The target is a DUF4926 domain-containing protein from Methylobacterium.

Target sequence: MVVDSRSPADRAPTGTAFRELDRVRTLAEVIGEDGERVPVGSTGTIVAVWGAGAAFDVEFTRPVEALAAIAPEDLVLVERAGA

Starting binder sequence: SRYIDKMNKRLANEIIDALERGDSREAIVAALREKAAGTTERFILMLKENFRPYLEREGRLSEEVVSIFEEMADEALEAVRRAAAQ

The two are predicted to dock like this:
Amino acid sequence: MVVDSRSPADRAPTGTAFRELDRVRTLAEVIGEDGERVPVGSTGTIVAVWGAGAAFDVEFTRPVEALAAIAPEDLVLVERAGA
Amino acid sequence: SRYIDKMNKRLANEIIDALERGDSREAIVAALREKAAGTTERFILMLKENFRPYLEREGRLSEEVVSIFEEMADEALEAVRRAAAQ
């Protein structure tokens, strides 16, 4: 059966709503507002939510300092804000 | 606070670009408000606190630009507060 748990499509997406100050990891390389290259797997902090969650500004400090707008499908939660 | 200056730079440039295109004040505020959907009261207050000081430091102060920003931010703040009361 195609819908059995063996399909990657059956994995829960990171569809949980991200919030300001959540710690997140990017699933793709992103280019910061000033041209910085932020490698895949980098972690950062959500500092703004745009378009009702259509995009998030994420601040990275390592390996480079950068601010980048990232779509939610390219993010996974590392730590929920307020912990 | 480093990212807040980058964001206020982006917002100021967007307002200036829209004014140069001839967009009406109302259209500019509406577009910015749609962009700000889903944001938080804390973030809006940080932007408001830093927008004019940012423009002053950069030698870019324009009362028209500040006025448009403040109208957008006040409306966004009201909307967020109303939503939180639901």

All structures and outcomes described here are predictions from a structural model, and none has been verified by measurement.

## Step 1: Arg10Asn

Arg10Asn, in the binder's first helix, scores below the starting design. It trades a long, positively charged side chain for a short, neutral one that generally suits helices less well. Neither version can be placed reliably on the target, so the drop cannot be traced to a contact.

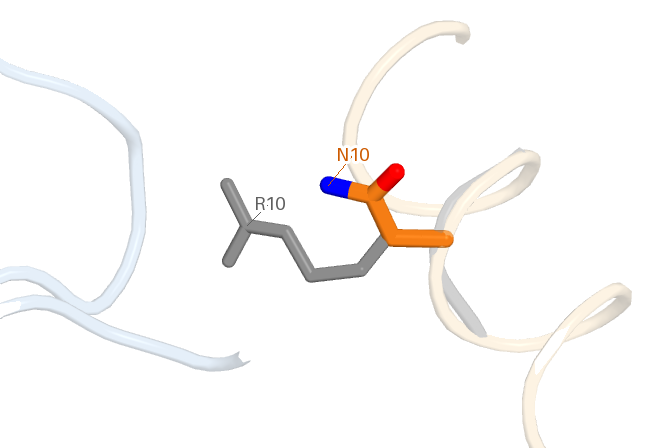
Arg10Asn with the old binder laid onto the new pose, the old side chain in gray and the new in orange; target residues, blue in close-ups, are too distant to appear here. Only one of the repeated predictions is pictured each time, with dashes for its possible hydrogen bonds; the discussion ignores those that don't recur across predictions.

## Step 2: Lys6Ala

The calculation disfavors Lys6Ala relative to the starting design. Alanine fits helix 1 well in principle, but it has neither the charge nor the reach of lysine. The binding mode is uncertain before and after, so it is only a guess that those properties matter. Lys6 stays.

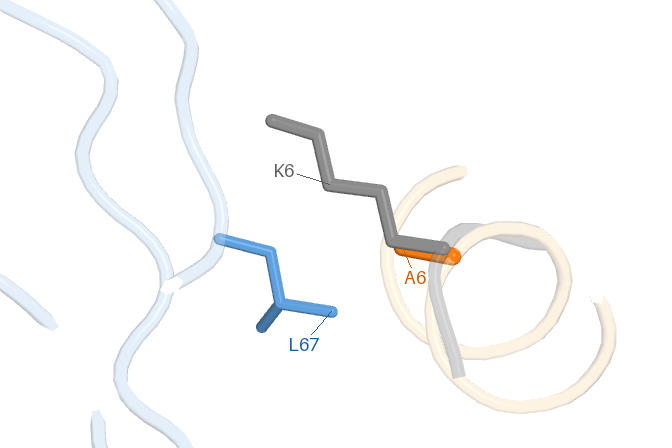
Lys6Ala near target Leu67, with the old binder laid onto the new pose.

## Step 3: Ala36Glu

Ala36Glu, in the binder's second helix, is expected to hurt, leaving the starting sequence as the best design so far. The edit adds bulk and a negative charge, but without a dependable complex for either sequence, contacts do not explain the result.

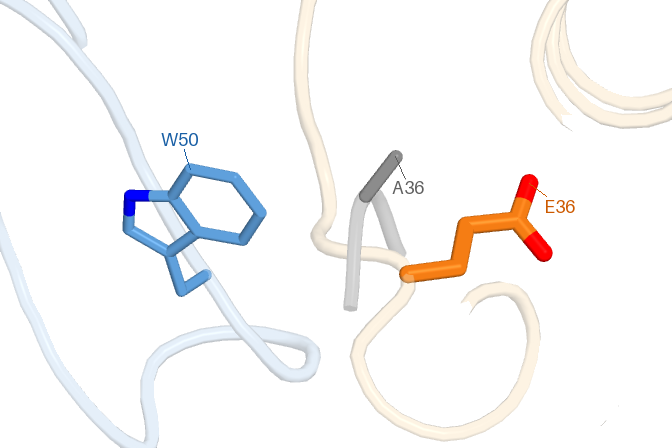
The binder's Ala36Glu edit, shown with target Trp50.

## Step 4: Thr40Ser

Thr40Ser is predicted to be advantageous and is carried forward. The position lies in the loop between binder helices 2 and 3. With threonine the binder had no well-defined placement; now it has one, in which Ser40 hydrogen bonds to target Glu20. Both side chains have a hydroxyl, so losing threonine's methyl branch probably lets the loop fit better or aim that hydroxyl at the carboxylate.

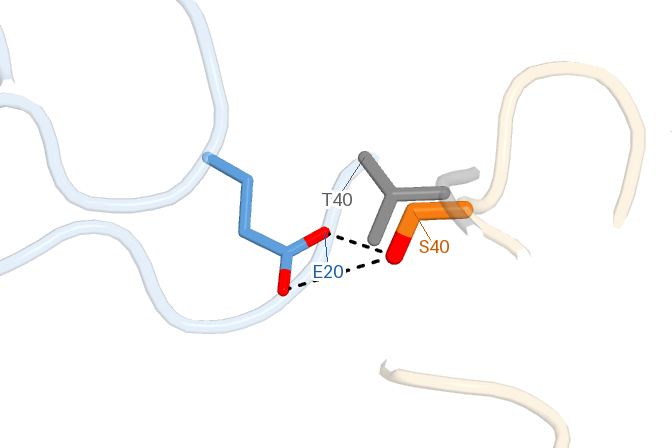
Thr40Ser beside target Glu20.

## Step 5: Thr39Leu

Thr39Leu, in the same loop, scores about level with the best design so far. Threonine already rests against target Trp50, and leucine does the same, while binder Leu11 also comes into contact with that ring. The extra hydrophobic contact brings no clear gain in this design, so the edit is not kept.

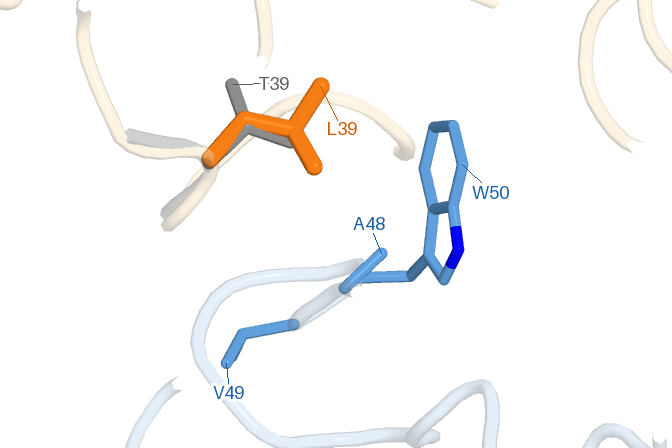
Thr39Leu with target Ala48, Val49 and Trp50.

## Step 6: Arg42Asn

With Arg42Asn in helix 3, the binder is predicted to bind worse. Arg42 forms a salt bridge with target Glu20, the same residue that binder Ser40 engages. Asparagine is shorter and uncharged, and the variant's placement on the target becomes uncertain. Loss of the charge pair is the likely cause, and Arg42 stays.

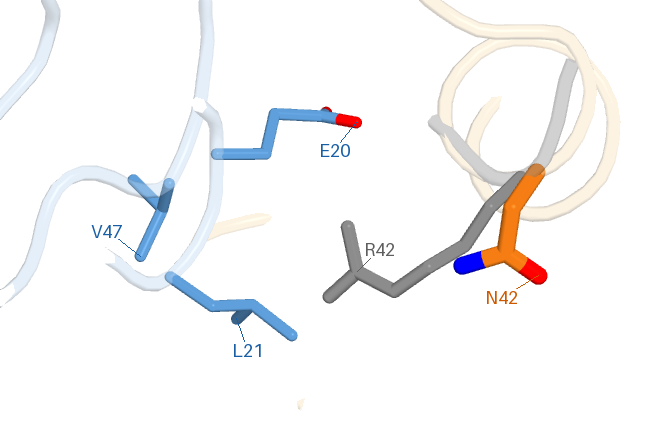
Arg42Asn with target Glu20, Leu21 and Val47.

## Step 7: Tyr3Lys

Tyr3Lys scores far below the best design so far. Near the start of helix 1, Tyr3 lies against target Val47 and Glu59. Lysine might look like a natural partner for that glutamate, but no reliable complex emerges. A thin, flexible chain probably cannot replace the broad packing surface of the ring.

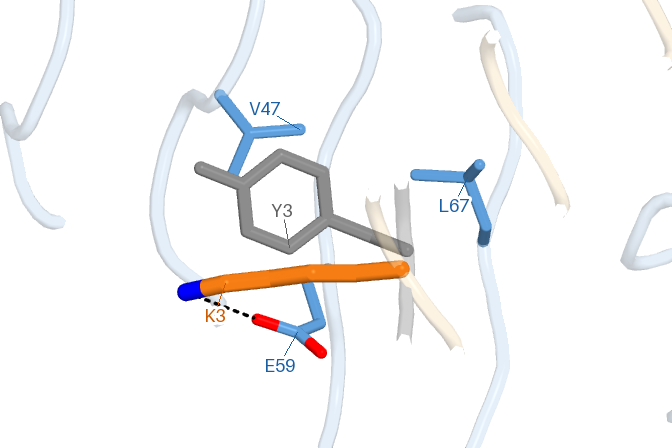
Tyr3Lys with target Val47, Glu59 and Leu67.

## Step 8: Tyr3Arg

Tyr3Arg is strongly disfavored by the calculation. Arginine offers a flat guanidinium group as well as a positive charge, yet the tyrosine's contacts with target Val47 and Glu59 again give way to an ill-defined binding mode. Together, the two substitutions suggest that packing matters more here than pairing a charge with Glu59.

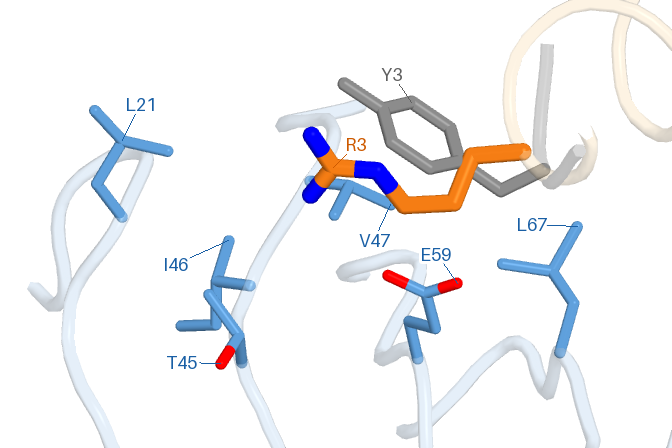
Tyr3Arg laid onto the earlier design's pose, among target residues including Val47, Glu59 and Leu67.

## Step 9: Ser1Asn

At the binder's N-terminus, Ser1Asn is expected to hurt and is not kept. Ser1 has no consistent partner on the target, yet the asparagine variant can no longer be positioned with confidence. The contacts offer no explanation for this one.

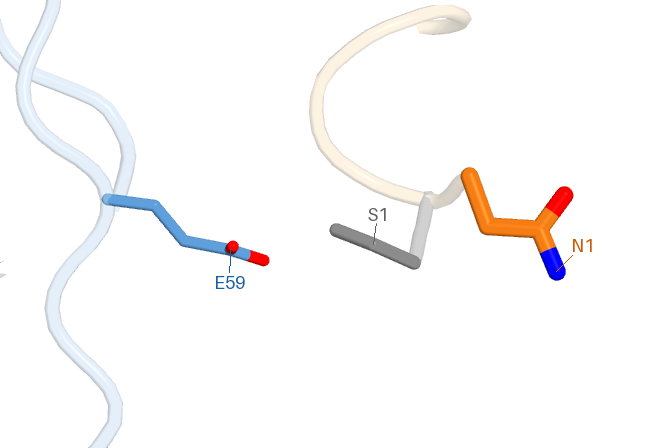
Ser1Asn laid onto the earlier design's pose, with target Glu59.

## Step 10: Met7Trp

Met7Trp is predicted to be very damaging. From helix 1, Met7 nestles among target Val47, Ala48, Asp57 and Leu67, a mostly nonpolar patch. Tryptophan is also hydrophobic, but the variant finds no convincing fit. Its large, rigid ring probably cannot adapt to a space that flexible methionine fills comfortably.

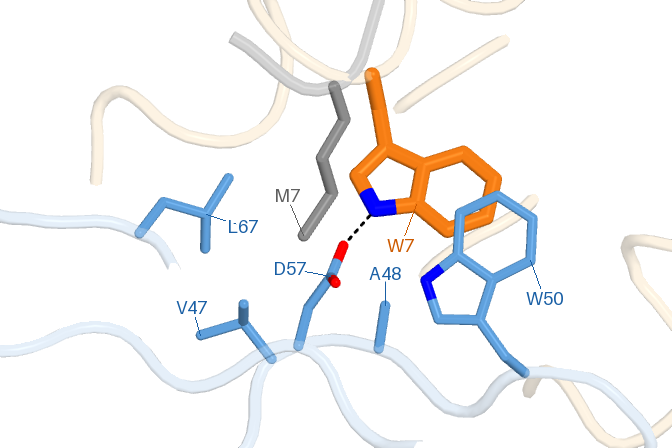
Met7Trp among target Val47, Ala48, Trp50, Asp57 and Leu67.

## Step 11: Ser40Tyr

The loop edit Ser40Tyr scores far below the best design so far. Serine hydrogen bonds to target Glu20, whereas tyrosine leaves the whole arrangement in doubt. Tyrosine keeps a hydroxyl but holds it much farther out, on a bulky ring. Since serine also scores above threonine, this site appears to have room only for a very small donor.

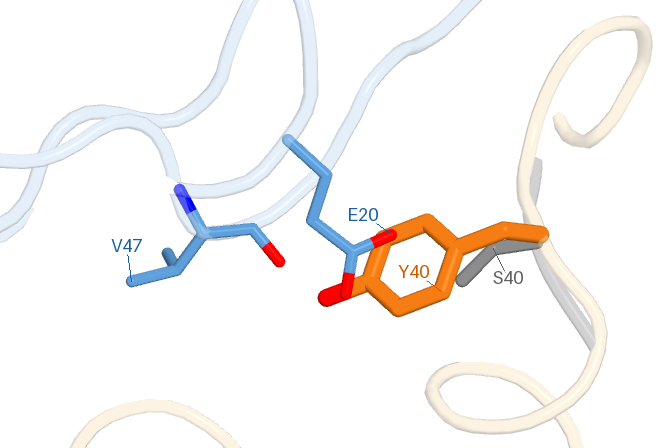
Ser40Tyr laid onto the earlier design's pose, with target Glu20 and Val47.

## Step 12: Phe43Asp

Phe43Asp, in helix 3, is strongly favored by the calculation and joins Thr40Ser in the best design so far. The local contacts would suggest the opposite: phenylalanine packs against target Ala48 and Trp50, while aspartate gives up the Trp50 contact and sits near the like charge of target Glu20.

There is a gain elsewhere, though, as binder Thr39 now hydrogen bonds to the backbone of target Val49. One plausible reading is that removing the bulky ring lets the loop settle against the target strand, outweighing any repulsion. This step does not show whether aspartate's charge helps or just its smaller size.

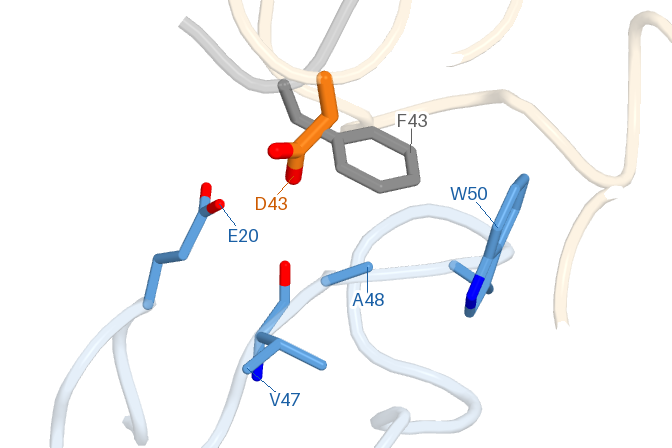
Phe43Asp with target Glu20, Val47, Ala48 and Trp50.

## Step 13: Arg10Met

The Arg10Met variant is predicted to bind far worse. In the best design so far, Arg10 lies along target Glu33 and forms salt bridges with both Glu33 and Asp57. Methionine keeps much of the length but none of the charge, and the binder loses its defined placement. Length alone seems insufficient between these two acids.

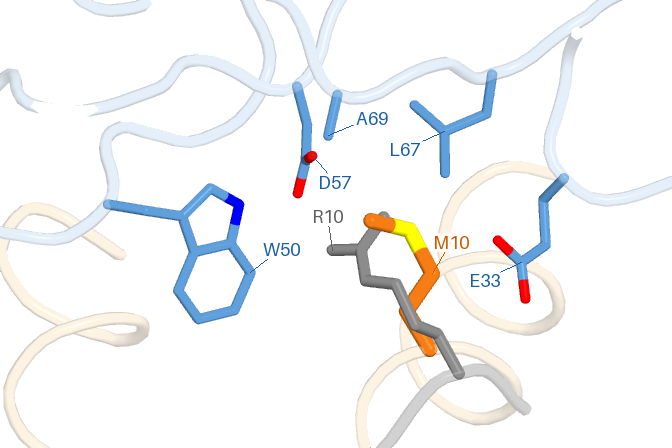
Arg10Met with target Glu33, Trp50, Asp57, Leu67 and Ala69.

## Step 14: Tyr3Arg

Tyr3Arg, this time in the design carrying Asp43, again scores far below the best design so far. Tyr3 now touches target Leu67 as well as Val47 and Glu59, while the arginine variant has no dependable pose. The improvement at binder position 43 evidently does not make the ring dispensable.

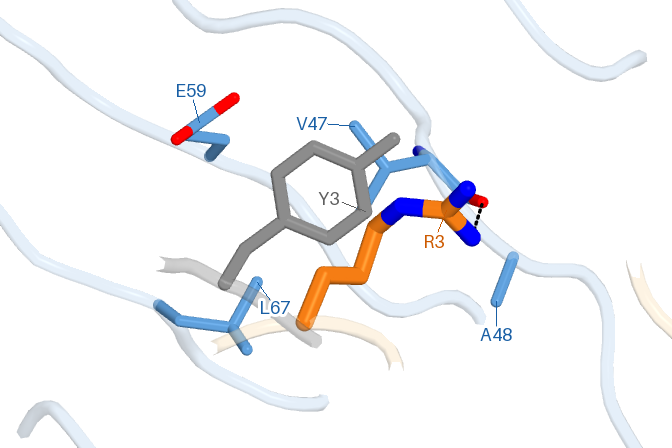
Tyr3Arg with target Val47, Ala48, Glu59 and Leu67.

## Step 15: Ala37Leu

Ala37Leu is predicted to be tolerated, with no real change either way. This binder loop residue makes backbone hydrogen bonds to target Gly51 and Ala52 and packs against Gly51. Leucine keeps all of that and extends the packing to Ala52. The main chain probably does the work here, which would explain why a larger side chain adds little. Ala37 stays.

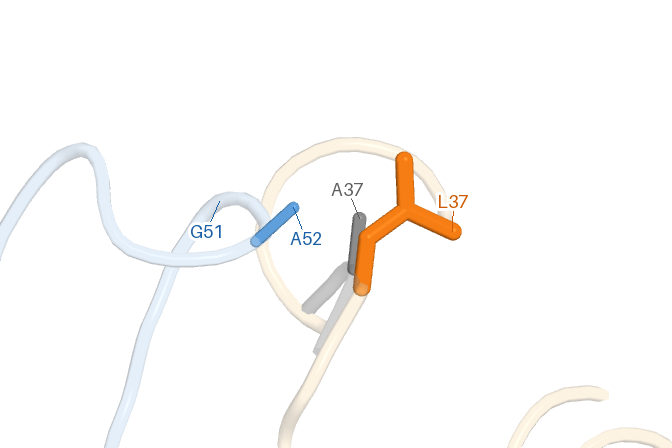
Ala37Leu beside target Gly51 and Ala52.

## Step 16: Thr39Leu

Thr39Leu, now made alongside Asp43, scores above the best design so far and is carried forward. Thr39 hydrogen bonds to the backbone of target Val49; leucine holds that backbone through its own main chain and also packs against target Trp50. Binder Met7 and Leu11 gain contact with Trp50 too, and binder Ala37 shifts its packing from target Gly51 to Ala52.

The same edit was neutral in step 5, and the only difference between the two backgrounds is Phe43Asp. Perhaps leucine had little to add while Phe43 covered Trp50, and can now complete a hydrophobic cluster around it. A neutral edit can be worth retesting once a neighbor changes.

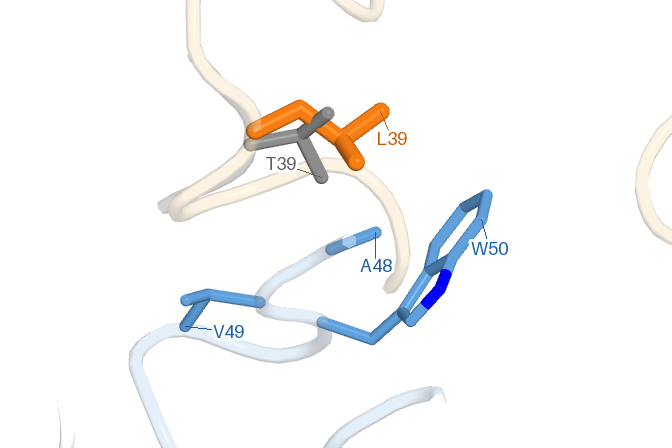
Thr39Leu shown with target Ala48, Val49 and Trp50.

## Step 17: Lys6Ile

Lys6Ile is expected to hurt badly. Lys6 packs against target Glu33 and Leu67, and its amino group forms salt bridges with target Asp34 and Glu36. With isoleucine, the binding mode is no longer clear. A short, branched hydrocarbon might suit Leu67, but it offers nothing to the two acids, which likely accounts for the loss.

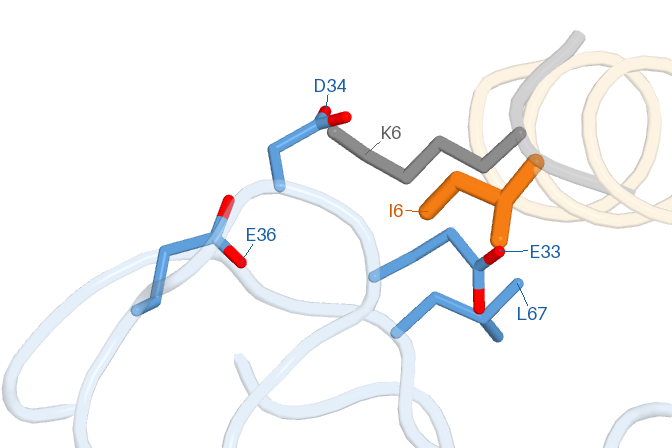
Lys6Ile laid onto the earlier design's pose, with target Glu33, Asp34, Glu36 and Leu67.

## Step 18: Arg10His

The calculation strongly disfavors Arg10His. Arginine bridges target Glu33 and Asp57, whereas the histidine variant cannot be placed reliably. Histidine is shorter and mostly uncharged at neutral pH. With asparagine and methionine also scoring below arginine, this position appears to need a positive charge on a long side chain.

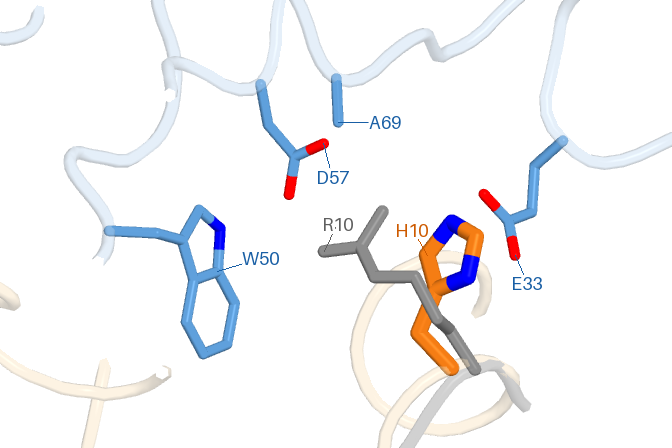
Arg10His laid onto the earlier design's pose, with target Glu33, Trp50, Asp57 and Ala69.

## The final design

The best design overall carries Thr40Ser, Phe43Asp and Thr39Leu. It scores far above the start, and its interface is predicted with confidence.

Final binder sequence: SRYIDKMNKRLANEIIDALERGDSREAIVAALREKAAGLSERDILMLKENFRPYLEREGRLSEEVVSIFEEMADEALEAVRRAAAQ

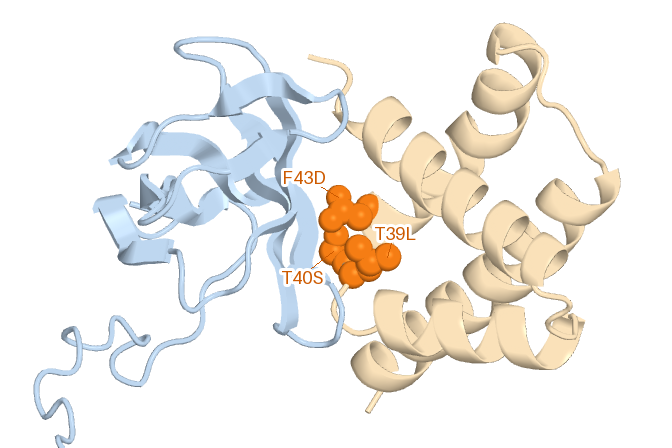
The whole final complex, with the target in pale blue, the binder in pale orange and the side chains that differ from the start as orange spheres.

The predictions favor a binder that covers the target's nonpolar patch of Val47, Ala48, Trp50 and Leu67 and meets the surrounding acids with positive charge. On binder helix 1, that means an aromatic Tyr3 and a flexible, hydrophobic Met7 over the patch, with Leu11 against target Trp50. It also means long, basic side chains: Lys6 for target Asp34 and Glu36, and Arg10 for target Glu33 and Asp57. Binder Lys9 pairs with target Asp34 as well, though no edit tests it.

Farther along the binder, the backbones of Lys35, Ala37 and Leu39 hydrogen bond to the target stretch from Val49 to Ala52. The calculation prefers a small Ser40 and a basic Arg42 facing target Glu20, aspartate over phenylalanine at binder position 43 and, once that ring is gone, leucine at 39 against target Trp50.

The changes to avoid, by these predictions, are removing the positive charge at binder positions 6, 10 or 42, exchanging Tyr3 for a basic residue, and placing a bulky aromatic side chain at 7, 40 or 43.